The target was the biotin carboxyl carrier protein of acetyl-CoA carboxylase from Eubacteriales, or possibly one domain of it.

Target sequence: MELNEIKFLADLMEERGLTSLEIEEGERSIRMQRQQTCFEPLPVPTVNVPTPMSTASKEEPEAAEGSVVDFNGVTELKSPMVGTVYVSPTPGSEPYVKAGDKVKKGQVLCIIEAMKLMNEYTAPQDGEIVDVCIHDGELVEYGQCLFKLY

Starting binder, 94 residues: SRRRRLRIRVLFANYMLEYLENGGDEVVIIIQKLENLIRFLEELPGYEEYRRRARRFIEELRRASEEEERRIIREVRRFVREVLRRLQEALRNA

The two are predicted to dock like this:
Amino acid sequence: MELNEIKFLADLMEERGLTSLEIEEGERSIRMQRQQTCFEPLPVPTVNVPTPMSTASKEEPEAAEGSVVDFNGVTELKSPMVGTVYVSPTPGSEPYVKAGDKVKKGQVLCIIEAMKLMNEYTAPQDGEIVDVCIHDGELVEYGQCLFKLY
Amino acid sequence: SRRRRLRIRVLFANYMLEYLENGGDEVVIIIQKLENLIRFLEELPGYEEYRRRARRFIEELRRASEEEERRIIREVRRFVREVLRRLQEALRNA
């Protein structure tokens, strides 16, 4: 593979906005990759941190219920995984948050235990807890409402 | 601001009513929502009687048989509707 050909491929990637190019030549392959993903490579869905792509727009309940939430300025905080929710750091202790509490982005709201792992669920934005949709020890499903934030 | 605080309480009461009107009947959840309602009303003057009624509902639900639960839940729904109306009126006048 000559230098001129490599430069041509690099120019092509830049011109077309490609982030990844793979070429096989005999038993060898050449992969060229630009930083971070213009097309967002297809990541496996993350369990702990919802990728904004699916929660930010079309998975909102445009299906009738979502209009009430958007109309009121309330954000539904939904579980990114199937698991058991714990609202306190230890049994019998005070909950992480209660209705009426003001929270900051990154503040722990509850724990979701999945696959033998304890995952901290944190607030995606500043706001005030309007409603707590779950109780301690409840099994939650993917996309189930945990909190409503205003 | 007082208007924002009232709006949040109206939203909570509306969500609680919606849960009950959609057939929500899990006693643990209803008790939790009543406790949150009491907390929300604590900061508002003139809601003392509503707080006492909410506490009585919590006690009744903790002692209730499965048959009594349906009756008590219907009464809680009516109570929440009353509280919501009052909160909405307060918000309009704020």

The site combined target strand residues, including Val74, Asp101, Glu128, Val130, Asp131 and Tyr150, with loops around Ala99 and Ile134. Two binder helices covered it. Each mutant was made from, and compared with, the best design so far, called the parent. All structures and effects on binding were computed, so they are presumably reasonable estimates but not measurements.

## Mutant 1

Phenylalanine was put in place of Leu11, a residue of the binder's first helix that rested against target Asn72, Val74 and Tyr150. The modelled interface deteriorated sharply. The ring met the same three residues, but binder Arg7 lost its packing on Tyr150, suggesting that the extra bulk disturbed a close fit.

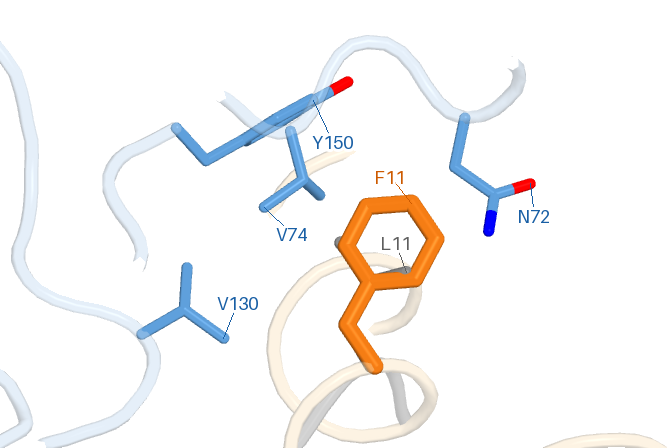
Phenylalanine (orange) in place of Leu11 (gray), with target Asn72, Val74, Val130 and Tyr150 (blue). The close-ups each come from a single predicted structure, whose polar contacts are dashed; the text goes by what most predictions agree on, which may be fewer bonds.

## Mutant 2

Tryptophan took the place of Phe40, which lay on the second helix against target Ala99 and Gly100. This was predicted to destabilize the complex greatly. The indole added contacts with target Glu128 and Val130, including a hydrogen bond to the Val130 backbone. However, binder Arg7, Leu11 and Arg39 each lost a contact, and Arg39 came near the like charge of target Lys98. Accommodating the larger ring probably cost more than it gained.

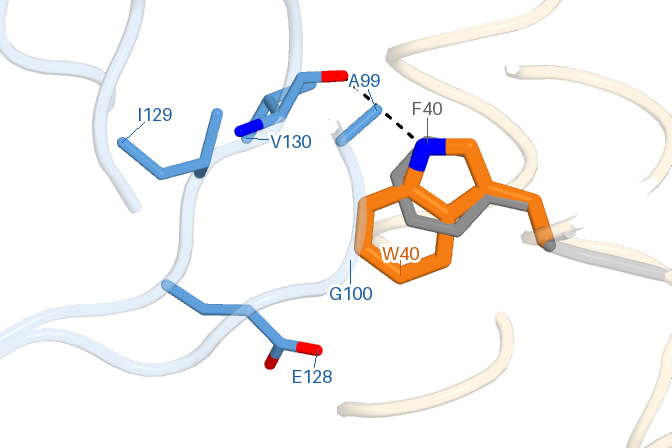
Tryptophan in place of Phe40 near target Ala99, Gly100, Glu128 and Val130, with the parent superposed on the new pose.

## Mutant 3

Arginine was placed in the second helix instead of Gln32, which hydrogen-bonded to the target backbone at Val132 and Ile134. The mutant was far inferior by the score. Arginine kept only the Ile134 bond and leaned on target His135. Elsewhere, binder Arg7 gained a hydrogen bond to target Asn72, while Arg4 lost its salt bridge to target Glu128. Glutamine's shorter amide, which can both donate and accept hydrogen bonds, may have suited this backbone better.

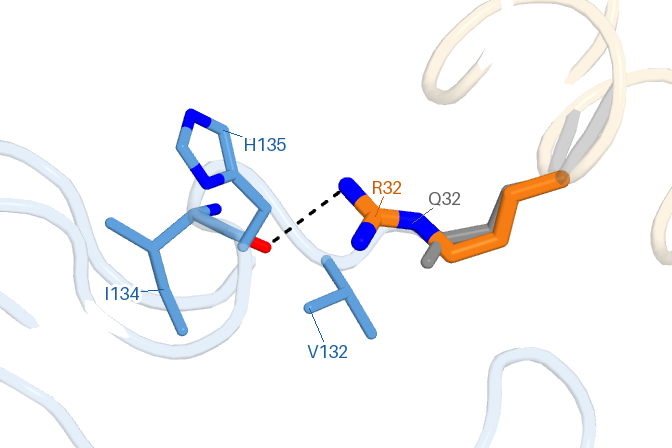
Arginine in place of Gln32 near target Val132, Ile134 and His135, with the parent superposed on the new pose.

## Mutant 4

This mutant had valine in place of Arg39. On the second helix, the arginine had lain along target Lys98, hydrogen-bonded to the Ala99 backbone and formed a salt bridge with Asp101. The mutation was expected to hurt badly. No reliable binding arrangement emerged, plausibly because a short, nonpolar side chain could supply neither polar link.

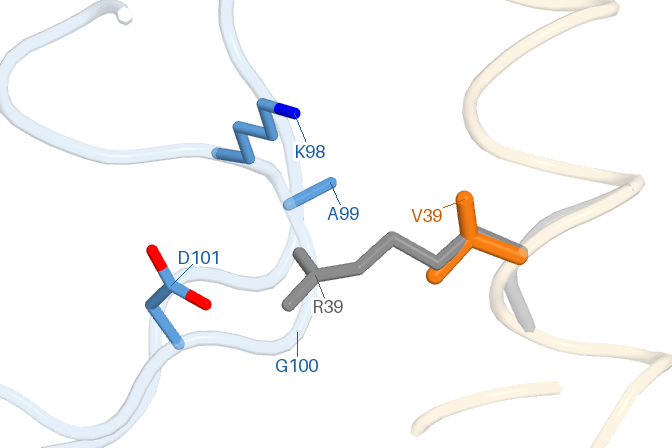
Valine in place of Arg39, superposed on the parent's pose, with target Lys98, Ala99 and Asp101.

## Mutant 5

Glutamine stood in place of Arg4, which paired with target Glu128 and packed against Tyr150 near the start of the first helix. The modelled interface deteriorated. Glutamine only grazed Tyr150, binder Arg7 and Leu11 each lost a packing contact, and binder Glu26 approached the similarly charged target Glu138. The salt bridge may have helped hold this end of the helix in position.

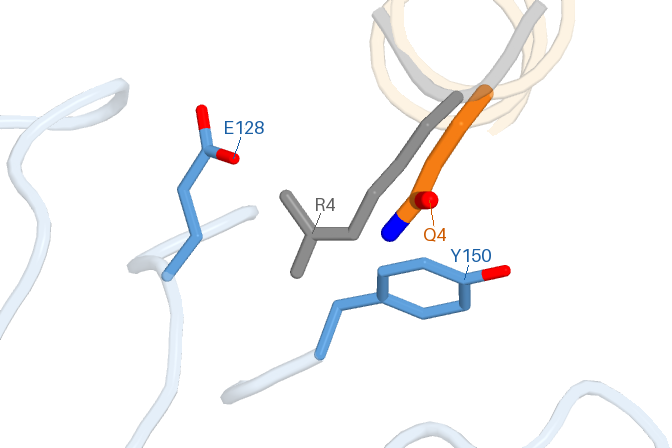
Glutamine in place of Arg4, with target Glu128 and Tyr150.

## Mutant 6

Valine was tried in place of Leu11, the binder's contact with target Asn72, Val74 and Tyr150. A large destabilization of the complex was predicted. The binder could not be positioned with confidence. Valine was probably too short where phenylalanine had been too bulky, implying a narrow size preference.

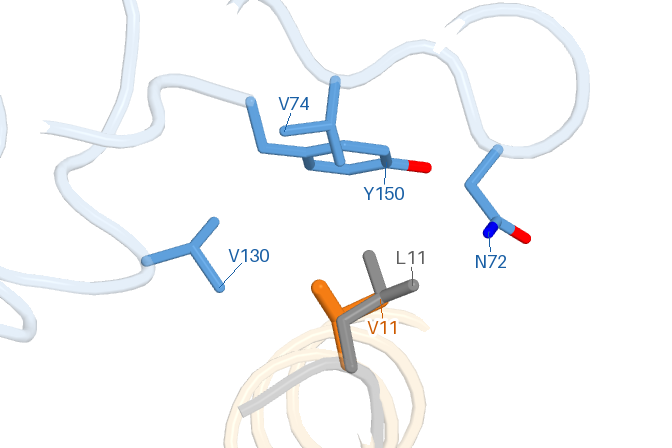
Valine in place of Leu11, superposed on the parent's pose, with target Asn72, Val74 and Tyr150.

## Mutant 7

Lysine was introduced in place of Arg39, which engaged target Lys98, Ala99 and Asp101. By the score, the mutant was inferior. Lysine preserved the backbone hydrogen bond and salt bridge but not the packing on Lys98. Positive charge thus seemed to do much of the work, with arginine's broad, flat tip adding useful surface.

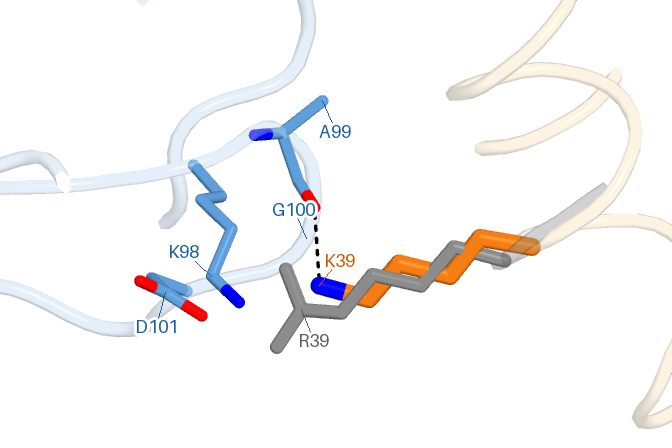
Lysine in place of Arg39, with target Lys98, Ala99 and Asp101.

## Mutant 8

Valine was put in place of Ile8, which sat on the first helix against target Glu128 and Tyr150. The modelled interface was essentially unchanged, and the parent was kept. Valine maintained both contacts, so isoleucine's additional carbon apparently contributed little.

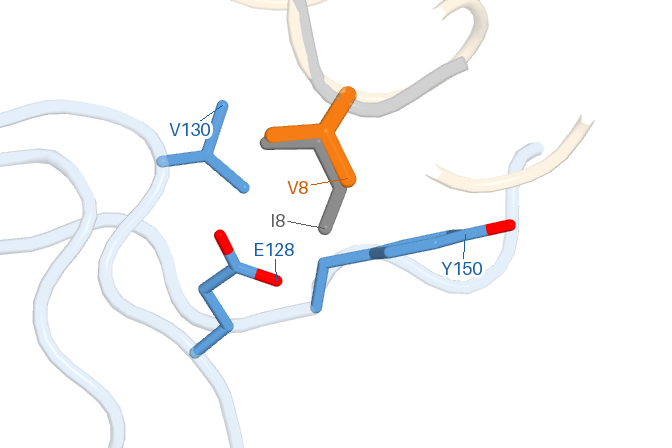
Valine in place of Ile8, with target Glu128, Val130 and Tyr150.

## Mutant 9

Methionine took the place of Arg39, again beside target Lys98, Ala99 and Asp101. The complex was predicted to be strongly destabilized. As with valine, the binder's placement was uncertain. Since positively charged lysine had fared better than either, length without charge appeared insufficient.

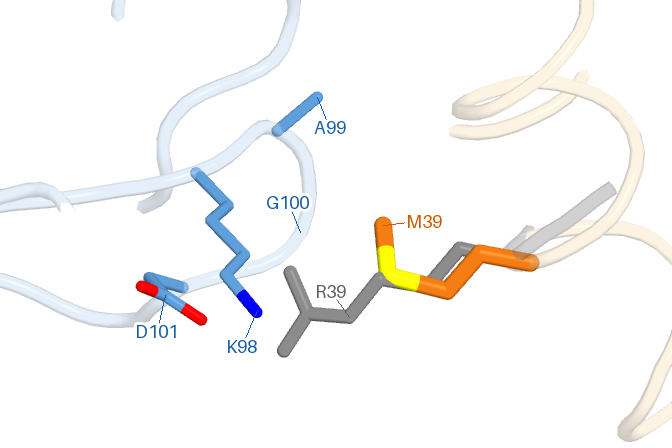
Methionine in place of Arg39, with target Lys98, Ala99 and Asp101.

## Mutant 10

This mutant carried leucine in place of Gln32, the hydrogen-bonding partner of target Val132 and Ile134. The mutation was expected to hurt. Leucine merely brushed both residues, and binder Glu26 drew near target Glu138. Although similar in size to glutamine, it offered the backbone no polar group, which likely explained the loss.

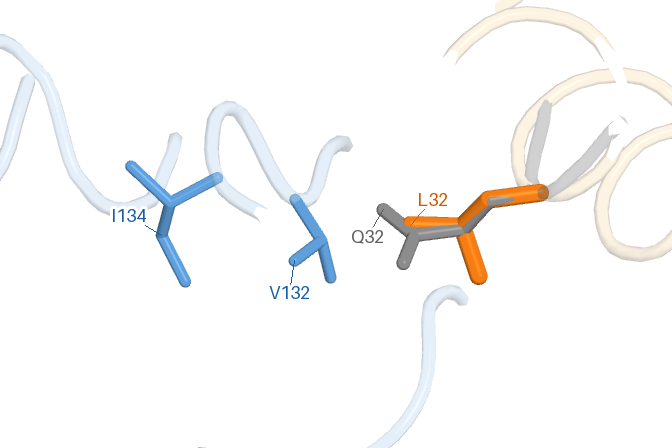
Leucine in place of Gln32 near target Val132 and Ile134, with the parent superposed on the new pose.

## Mutant 11

Leucine stood in place of Ile8, which contacted target Glu128 and Tyr150. The modelled interface deteriorated. Leucine kept both contacts and reached target Val130, but binder Glu26 again approached target Glu138. Given that valine was tolerated, branching next to the backbone, at the beta carbon, may have mattered more than reach.

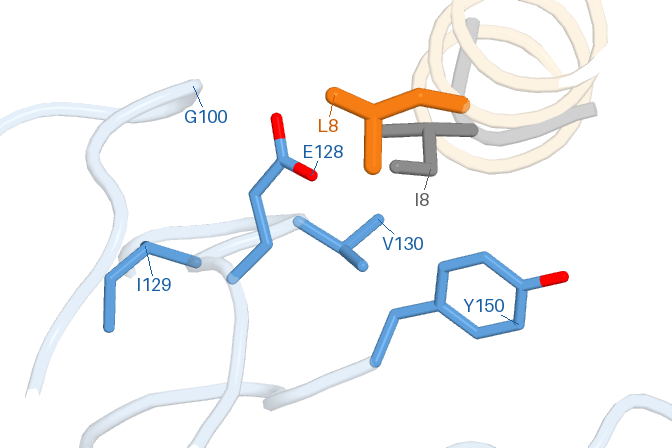
Leucine in place of Ile8, with target Glu128, Val130 and Tyr150.

## Mutant 12

Histidine was introduced in place of Lys33, a second-helix residue that formed a salt bridge with target Asp131. The mutant proved much inferior by the score. No dependable pose was found. Shorter and mostly uncharged at neutral pH, histidine presumably could not sustain the ion pair.

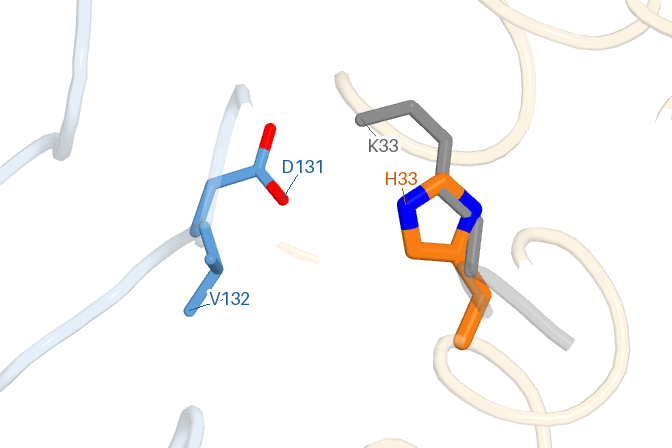
Histidine in place of Lys33, with target Asp131 and Val132.

## Mutant 13

Threonine was tried in place of Ile8, next to target Glu128 and Tyr150. It was expected to hurt severely. The binder shifted, leaving threonine only faintly in contact with target Glu128, Val130 and Tyr150. Binder Val10 met target Val69, and binder Leu11 and Asn14 met target Phe71, while the Arg4 salt bridge and some packing by Leu11 and Phe12 disappeared. Threonine resembles valine with a hydroxyl replacing a methyl, so the position seemed to need nonpolar character as well as shape.

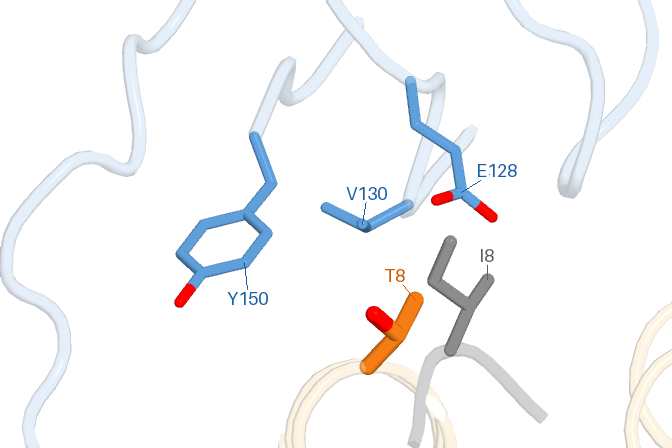
Threonine in place of Ile8, with target Glu128, Val130 and Tyr150.

## Mutant 14

Glutamate was put in place of Tyr15, whose ring extended from the first helix over target Val74, Val130 and Lys148. The modelled interface deteriorated drastically. The prediction did not settle on a trustworthy complex. Glutamate probably covered the valines poorly and brought negative charge near target Asp131.

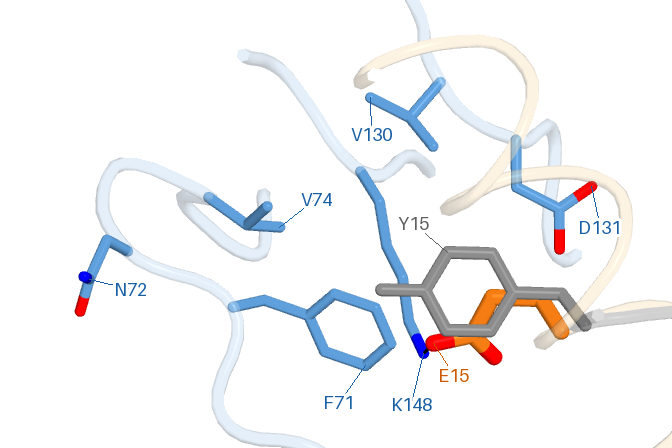
Glutamate in place of Tyr15, with target Val74, Val130, Asp131 and Lys148.

## Mutant 15

Tryptophan took the place of Tyr15 over target Val74, Val130 and Lys148. This mutation was predicted to destabilize the complex heavily. The pose was again unreliable. Aromatic character alone seemed not to suffice, perhaps because the wider indole fitted poorly.

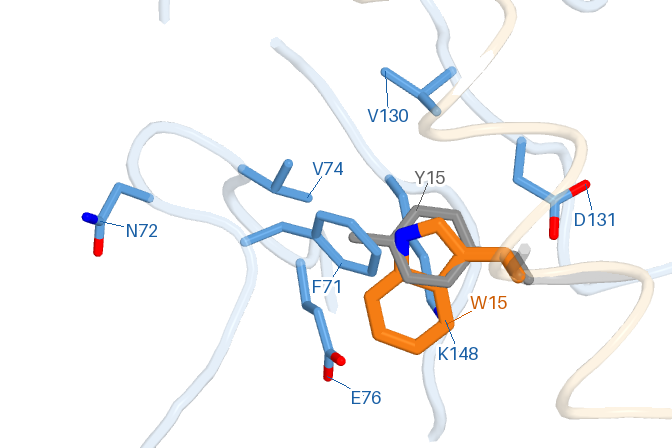
Tryptophan in place of Tyr15, with target Val74, Val130, Asp131 and Lys148.

## Mutant 16

Serine was introduced in place of Asn36, which rested on target Ala99 from the second helix. The mutant was superior by the score and became the parent. Serine made only marginal contact with Ala99, while binder Arg7 gained a hydrogen bond to the backbone of target Asn72. A smaller residue may have let the helices settle better, although the contacts did not clearly explain the gain.

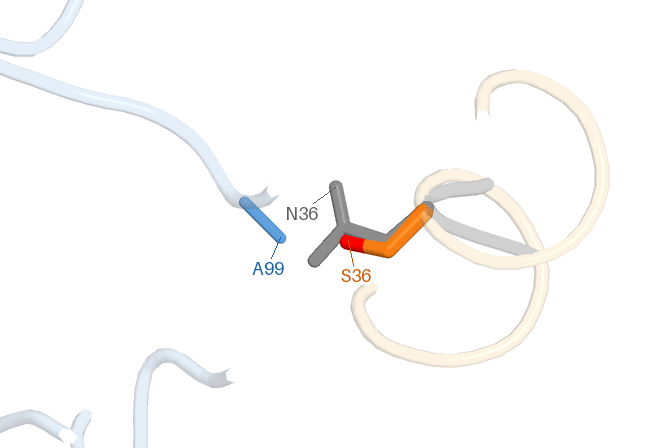
Serine in place of Asn36 near target Ala99, with the parent superposed on the new pose.

## Mutant 17

With Ser36 retained, methionine was put in place of Ile29, a second-helix residue touching target His135. The modelled interface improved, and the mutation was kept. Methionine packed against both Ile134 and His135, its longer, flexible side chain probably covering more of this target loop.

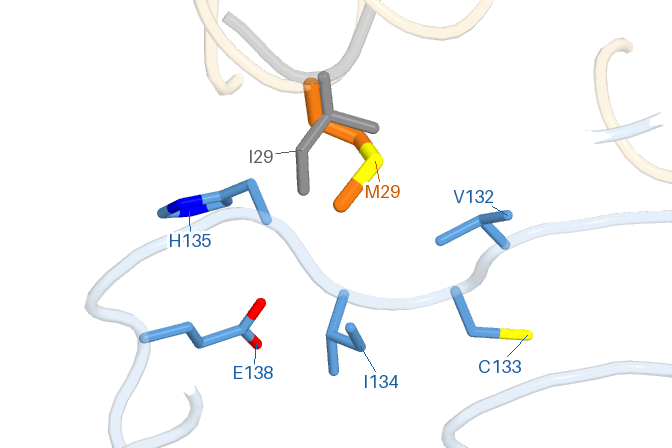
Methionine in place of Ile29, with target Val132, Ile134, His135 and Glu138.

## Final design and target preferences

The best design combined serine in place of Asn36 with methionine in place of Ile29. It was far superior to the starting binder by the score, and its interface was predicted with confidence.

Final sequence: SRRRRLRIRVLFANYMLEYLENGGDEVVMIIQKLESLIRFLEELPGYEEYRRRARRFIEELRRASEEEERRIIREVRRFVREVLRRLQEALRNA

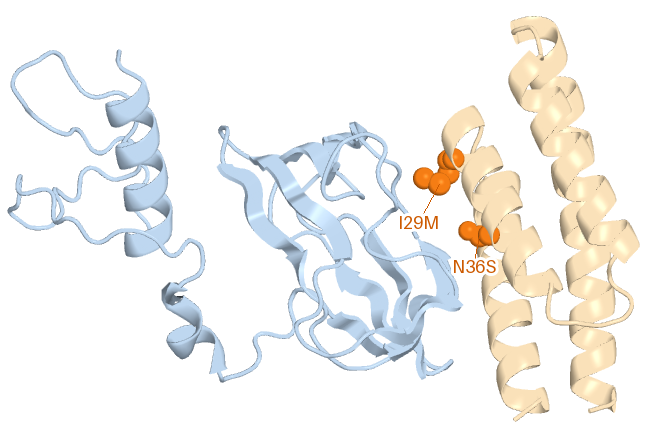
The final complex, with the target pale blue, the binder pale orange and the mutated side chains as orange spheres.

On the binder's first helix, the predictions favored closely fitted packing over target Tyr150, Val74 and Val130: a nonpolar, beta-branched residue at position 8, leucine at 11 and tyrosine at 15. On the second helix they favored methionine at 29 against target Ile134 and His135, a small serine at 36, and phenylalanine at 40 against target Ala99 and Gly100. Binder Arg7, Phe12 and Val28 also packed against the target but were never varied.

The favored polar contacts were salt bridges from binder Arg4, Lys33 and Arg39 to target Glu128, Asp131 and Asp101, respectively, and a hydrogen bond from binder Gln32 to the target backbone at Ile134.

The predictions argued against removing those charges, replacing the Gln32 amide, enlarging the residues at 11, 15 or 40, shortening Leu11, or putting threonine at 8 or glutamate at 15. Added contacts were no guarantee of a better modelled interface, particularly when existing ones were lost elsewhere.